Interviewer: The target is a TRAM domain-containing protein from Yersiniaceae: MDEALFERALTLLTPAPQSGDRVLLVTVPTGTPPESHQLVVRITGLNAGHYVGEVVETDVIEPPAQPGKYRPGEEVIFLREHVQGRVG

The starting minibinder is: SNREELDNLIEKIREILKGTEFKKYAEEIQKKTKAMEGKVPKKAYKKLFKISQMIVRMARLDPEDPKDKKLIEQYKERIRKLIDEILEIVNQ

The predicted pose of the binder on its target:
């Protein structure tokens, strides 16, 4: 059950982001009540067709009932199509 | 100018908030928001991006469903606050 944790972007980011880039991800709304975050992630590498990155910053899209799930310093794995934009 | 481009985007967002046709505009707003990267302070850009995501979320809602209608009004108010914050940042 490897359901995506991240929303797919409406359009694919071009050019493809690279290691060292800071990108925006958006988490799929989950839980009761639904919780969703905007993440700034620094890409640290690629592994078998996936991006690996470190969360730099979190912000709330859907207000959580509890402290946010994601914290700076956490490692996340995502696909190119999850990248919503670049923070430059 | 970058400020004029920002003002035009903000005015477009304000027009969109007057109605419920969010699905019609979501992709356009996201593209215009992405184009603002590097043209405004990073704090303003992140808030613009957040607005674009809230528009995407409203686009998934049914404006005729009472629960969704309430959520749409909550998103609109949050977007208006974010617009005020962006303008405060760029007017410094």
């Amino acid at each position: 059950m490897d359901e995506a944790l991240f929303e797919r972007a409406l359009t694919l980011l071009t050019p493809a982001p690279q290691s060292g880039d800071r990108v925006l991800l958006v988490t799929v709304p989950t839980g009761t009540p639904p919780e969703s975050h905007q993440l700034v992630v620094r890409i640290t590498g690629l592994n078998a067709g996936h991006y690996v990155g470190e969360v730099v910053e979190t912000d709330v899209i859907e207000p959580p009932a509890q402290p946010g799930k994601y914290r700076p310093g956490e490692e996340v794995i995502f696909l190119r199509e999850h990248v919503q934009g670049r923070v430059g | 100018s970058n400020r004029e481009e920002l003002d035009n985007l903000i005015e477009k967002i304000r027009e969109i908030l007057k109605g419920t046709e969010f699905k019609k505009y979501a992709e356009e707003i996201q593209k215009k928001t992405k184009a603002m990267e590097g043209k405004v302070p990073k704090k303003a850009y992140k808030k613009l991006f957040k607005i674009s995501q809230m528009i995407v979320r409203m686009a998934r809602l049914d404006p005729e469903d009472p629960k969704d209608k309430k959520l749409i009004e909550q998103y609109k108010e949050r977007i208006r606050k974010l617009i005020d914050e962006i303008l405060e940042i760029v007017n410094q």

Designer: Every structure and binding effect here is computed rather than measured.

Interviewer: The first trial is Y45D/Y75N. Binder Y45 rests on target L24 and hydrogen-bonds to the R86 backbone, while Y75 hydrogen-bonds to target E62. Is predicted binding enhanced?

Designer: No, it is greatly diminished, so the start remains our reference, the best design so far. No reliable bound arrangement emerges. Either tyrosine, or both, may help seat the binder.

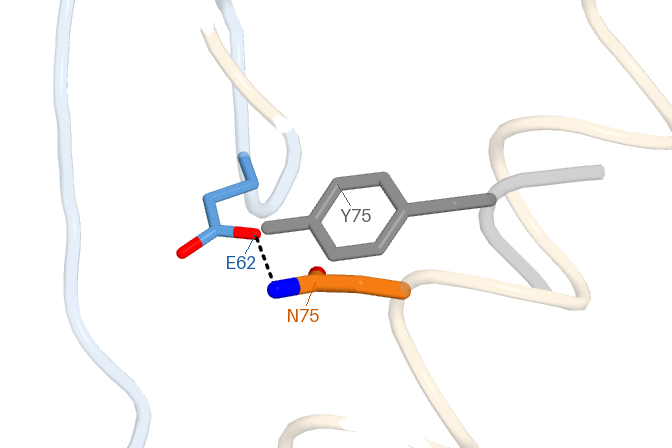
Y75N beside target E62, with the old side chain gray, the new one orange and target residues blue. In every panel, a dashed line is a polar contact in that particular model; the text counts only contacts that most of the models share.

Interviewer: Binder F49 lies against target L24, V26, Q38 and Q84. Would F49G be an affinity-maturing mutation?

Designer: Yes, predicted affinity improves, making this the reference. Glycine only grazes target Q38, but binder K34 now meets target Q84, and binder V56 meets target L10. Removing the ring may let the helices settle closer.

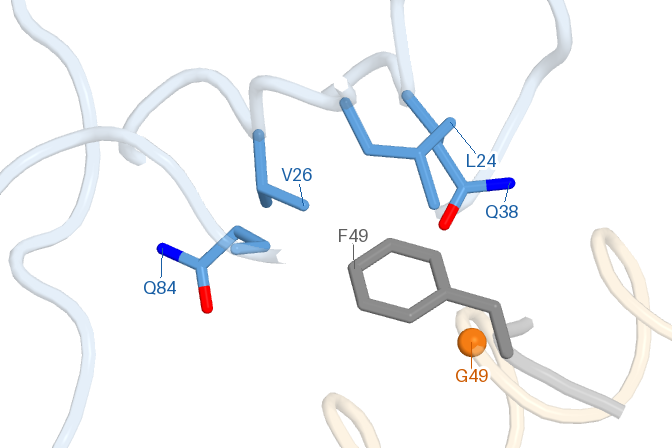
F49G with target L24, V26, Q38 and Q84.

Interviewer: Binder K34 hydrogen-bonds to target T11 and touches Q84, while binder L71 has no lasting target contact. Does K34N/L71K make a weaker binder?

Designer: No, it is predicted to be stronger, and both mutations carry forward. N34 hydrogen-bonds to the target's Q84 backbone, while K71 stays off the interface. The new bond may help, but neither mutation is tested alone.

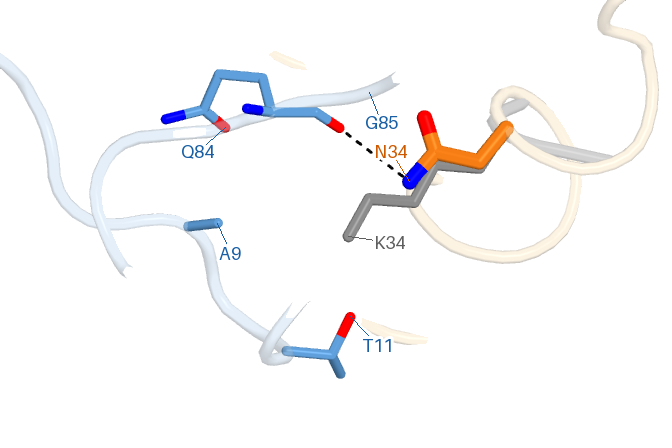
K34N with target A9, T11, Q84 and G85.

Interviewer: Binder R57 forms salt bridges with target E7 and E62, hydrogen-bonds to S36 and the T27 backbone, and leans on P29. Would R57E disrupt binding?

Designer: Yes, modelled binding is severely disrupted. Of those contacts, only the S36 bond survives, although binder M54 gains packing against target I61. A shorter, negative side chain probably suits this acidic patch poorly.

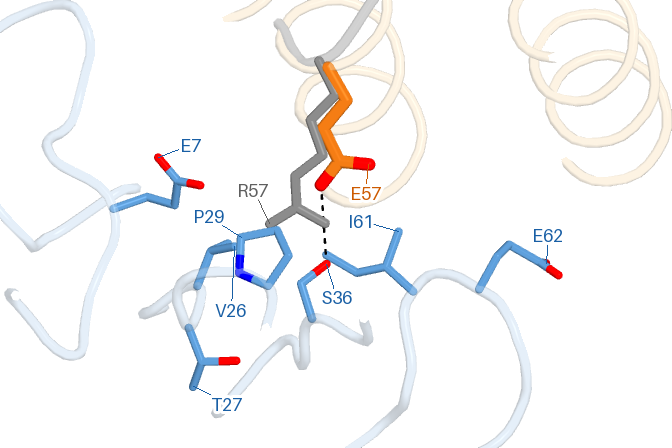
R57E with target E7, T27, P29, S36 and E62.

Interviewer: Binder K31 touches target T11, and R57 holds that same network. How would K31M/R57K change engagement?

Designer: It sharply weakens predicted engagement. M31 hardly reaches T11. K57 bonds to target S36 and touches I61 and E62, but the salt bridges vanish. Positive charge alone seems insufficient, though K31M may share the blame.

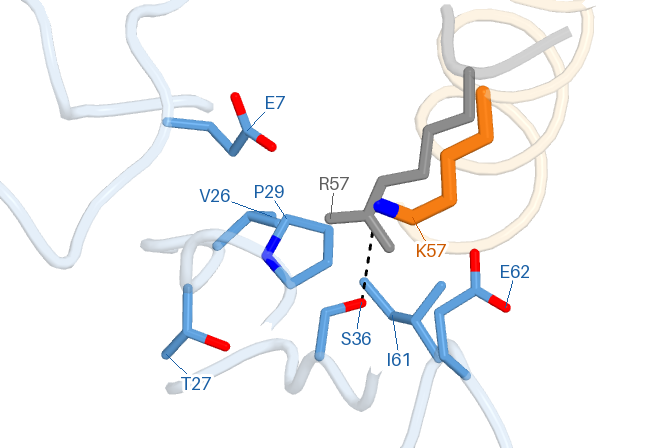
R57K with target E7, S36, I61 and E62.

Interviewer: Assess whether R57W, replacing the arginine that bridges target E7 and E62, damages binding.

Designer: It doesn't; predicted binding is about the same, and the reference stays. Tryptophan hydrogen-bonds to target E7 and covers P29, S36, I61 and E62. Its broad ring may compensate for the missing salt bridges and for contacts lost at binder K50 and Q53.

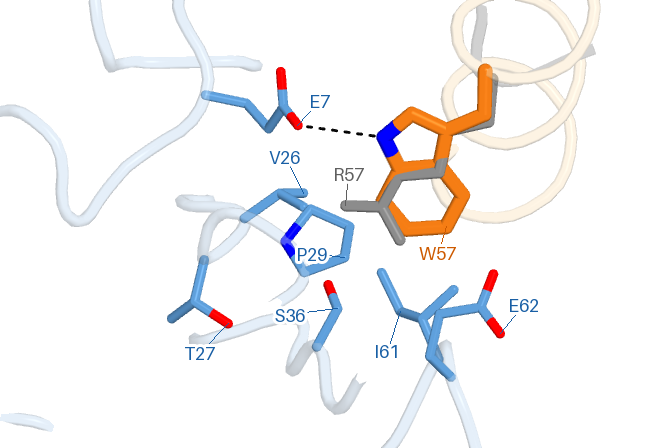
R57W with target E7, P29, S36, I61 and E62.

Interviewer: Binder K46 pairs with target E57 and bonds through its backbone to Q38, while Y75 bonds to target E62. Is binding enhanced by K46R/Y75H?

Designer: No, the prediction is diminished binding. R46 keeps those contacts and adds others with target Q38 and V40, but H75 only brushes E62. That loss, or packing lost at binder E27, K31 and Y45, may outweigh the gains.

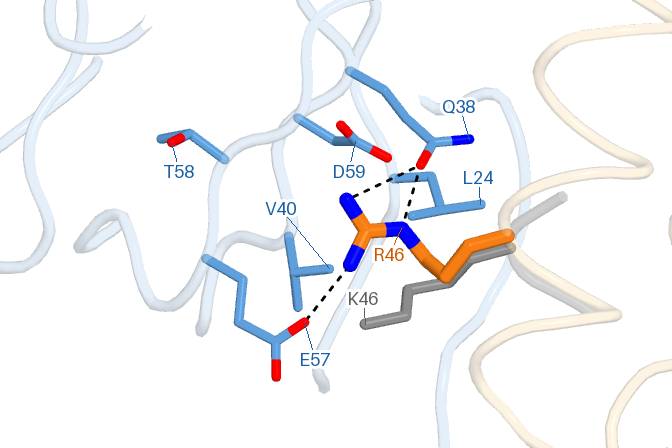
K46R with target Q38, V40 and E57.

Interviewer: Binder M54 just skims target I61. Would M54E mature affinity?

Designer: No, it erodes computed affinity. Glutamate makes similarly faint contact, and binder R78 loses its hydrogen bond to the I61 backbone. The new charge may draw that arginine away.

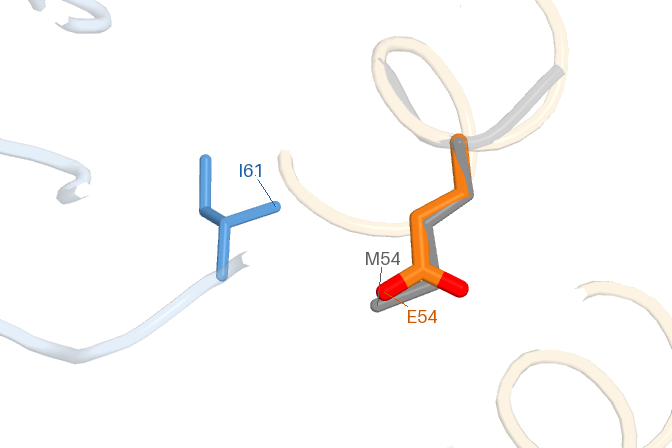
M54E beside target I61.

Interviewer: In a binder loop, E37 rests against target R86 and bonds to the G88 backbone. Does E37M make a weaker binder?

Designer: Yes, it is predicted to be weaker. Methionine still touches R86, but the hydrogen bond goes, as does binder E27's packing on target L10. Greasy contact apparently cannot replace the polar link.

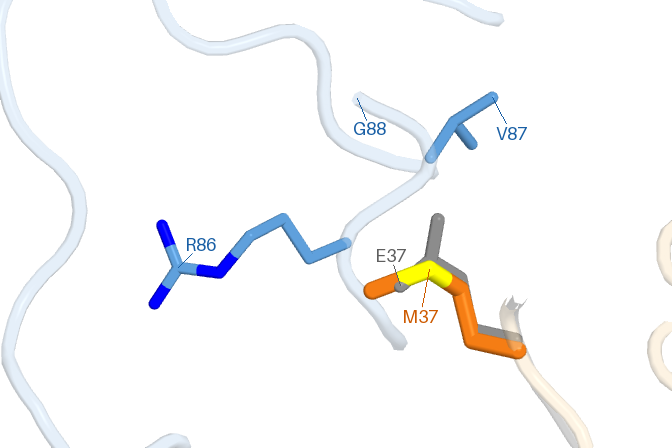
E37M with target R86, V87 and G88.

Interviewer: Binder Q53, in helix 3, sits against target V26 and I61. Would Q53L disrupt binding?

Designer: Yes, modelled binding suffers. Leucine touches the same hydrophobic residues, while binder E27 loses its packing on target L10. The local contacts don't explain the decline.

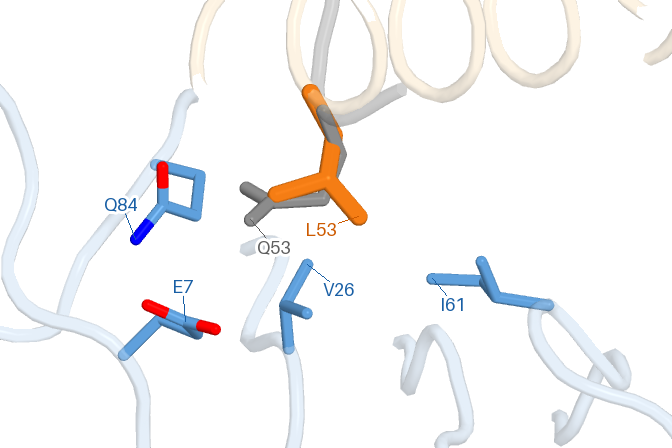
Q53L with target E7, V26, I61 and Q84.

Interviewer: Binder R57 and R78 both pair with target E62, and R78 also bonds to the I61 backbone. How would R57Y/R78I change engagement?

Designer: Predicted engagement weakens greatly, with no dependable placement of the binder. Removing both arginines plausibly leaves the acidic patch poorly matched, though their effects cannot be separated.

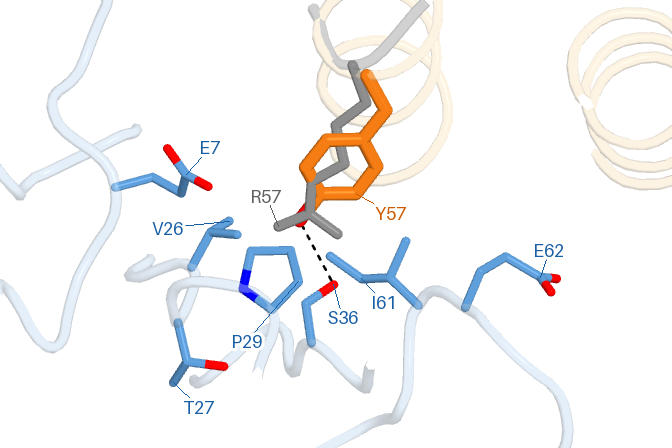
R57Y with target E7, P29, S36, I61 and E62.

Interviewer: Binder N34, in helix 2, bonds to the target's Q84 backbone. Assess whether N34H damages binding.

Designer: It does; predicted binding suffers. Histidine keeps that bond and reaches target L13, but binder Q30 and E37 trade their bonds to target Q84 and G88 for other contacts. That rearrangement may cost more than it returns.

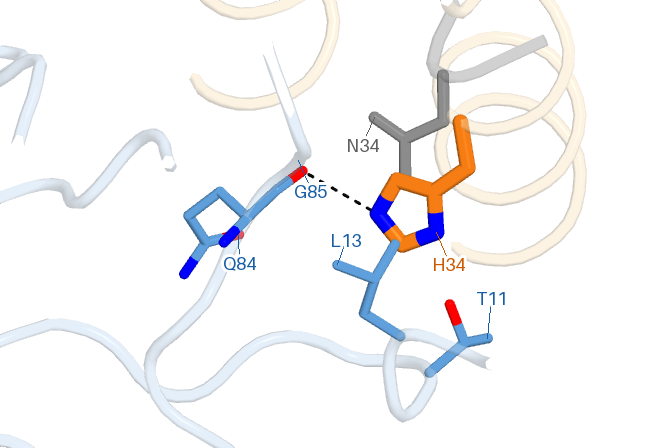
N34H with target T11, L13, Q84 and G85.

Interviewer: Binder E37 bonds to the target's G88 backbone, and R60 forms a salt bridge with target E7. Is binding enhanced by E37Q/R60M?

Designer: No, computed binding is greatly diminished. Q37 touches target R86 and bonds to the V87 backbone instead, while M60 makes no lasting contact. The lost salt bridge is a plausible cause, but either mutation could contribute.

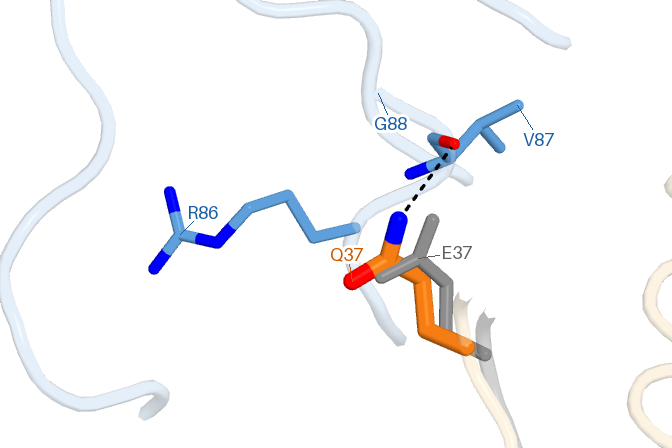
E37Q with target R86, V87 and G88.

Interviewer: Binder N34 bonds to the target's Q84 backbone, and K46 contacts target Q38 and E57. Would N34F/K46L count as affinity-maturing?

Designer: Yes, it matures predicted affinity and becomes the reference. F34 lies against target L24, Q84 and G85, while binder Y45 leaves L24. L46 gives up the salt bridge, keeps its backbone bond to Q38 and meets target V40. Added hydrophobic packing on these strands probably helps, though the credit belongs to the pair.

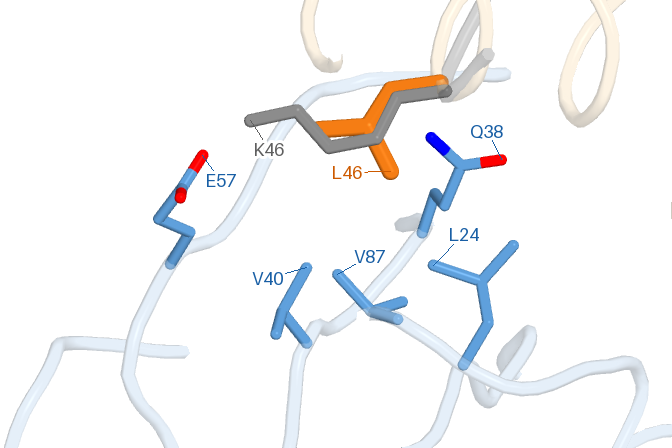
K46L with target L24, Q38, V40 and E57.

Interviewer: Binder G49 scarcely contacts target Q38. Does G49N make a weaker binder?

Designer: Yes, a far weaker one in the prediction. N49 and binder L46 now press on target L24, and binder F34 loses that contact. A polar side chain here may crowd out the ring, consistent with glycine also outperforming phenylalanine.

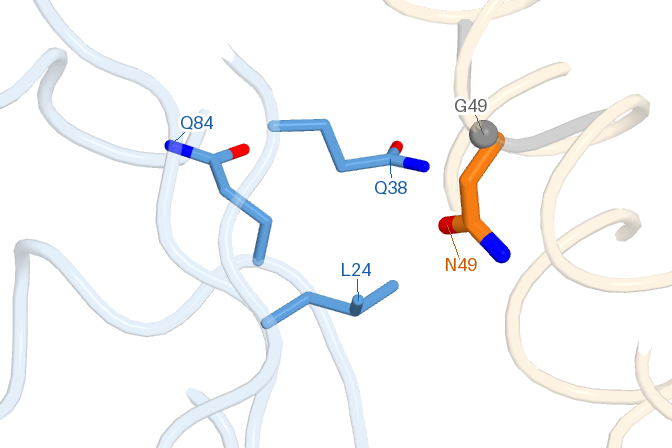
G49N with target L24, Q38 and Q84.

Interviewer: Binder K42 pairs with target E57, touches V87 and sits near the like-charged R22. Binder R57 bridges target E7 and E62. Would K42R/R57E disrupt binding?

Designer: Yes, predicted binding is severely disrupted. R42 reproduces lysine's contacts, while the binder's new E57 keeps the bond to target S36 but faces the negative E7. R57E is probably responsible, since it is very damaging alone.

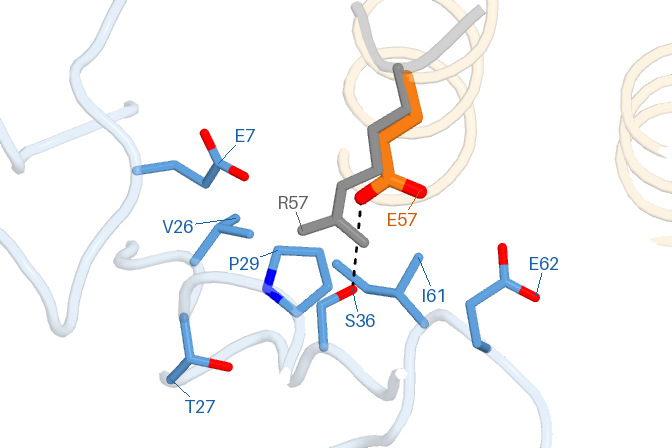
R57E with target E7, T27, P29, S36 and E62.

Interviewer: Which design is best overall?

Designer: The one carrying K34F/K46L/F49G/L71K, predicted to bind far better than the start: SNREELDNLIEKIREILKGTEFKKYAEEIQKKTFAMEGKVPKKAYLKLGKISQMIVRMARLDPEDPKDKKKIEQYKERIRKLIDEILEIVNQ

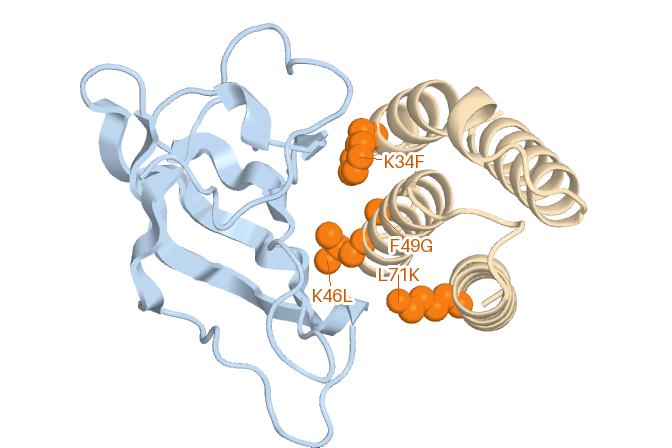
The final complex, with the target pale blue, the binder pale orange and side chains that differ from the start as orange spheres.

Interviewer: What does this target want from a binder?

Designer: The predictions favor glycine at binder position 49, with hydrophobic F34 and L46 together covering target L24 and V40. Around target E7 and E62, they favor keeping binder R57, R60, Y75 and R78, although the last three are only changed alongside other mutations. Tryptophan is a tolerated alternative at 57.

They also favor retaining binder E37 and Y45, which hydrogen-bond to the backbone at the target's C-terminal end, along with Q53 and M54 near target I61. They argue against bulk at binder position 49, negative charge at 54 or 57, and hydrophobic swaps at 37 or 53 that add no new packing.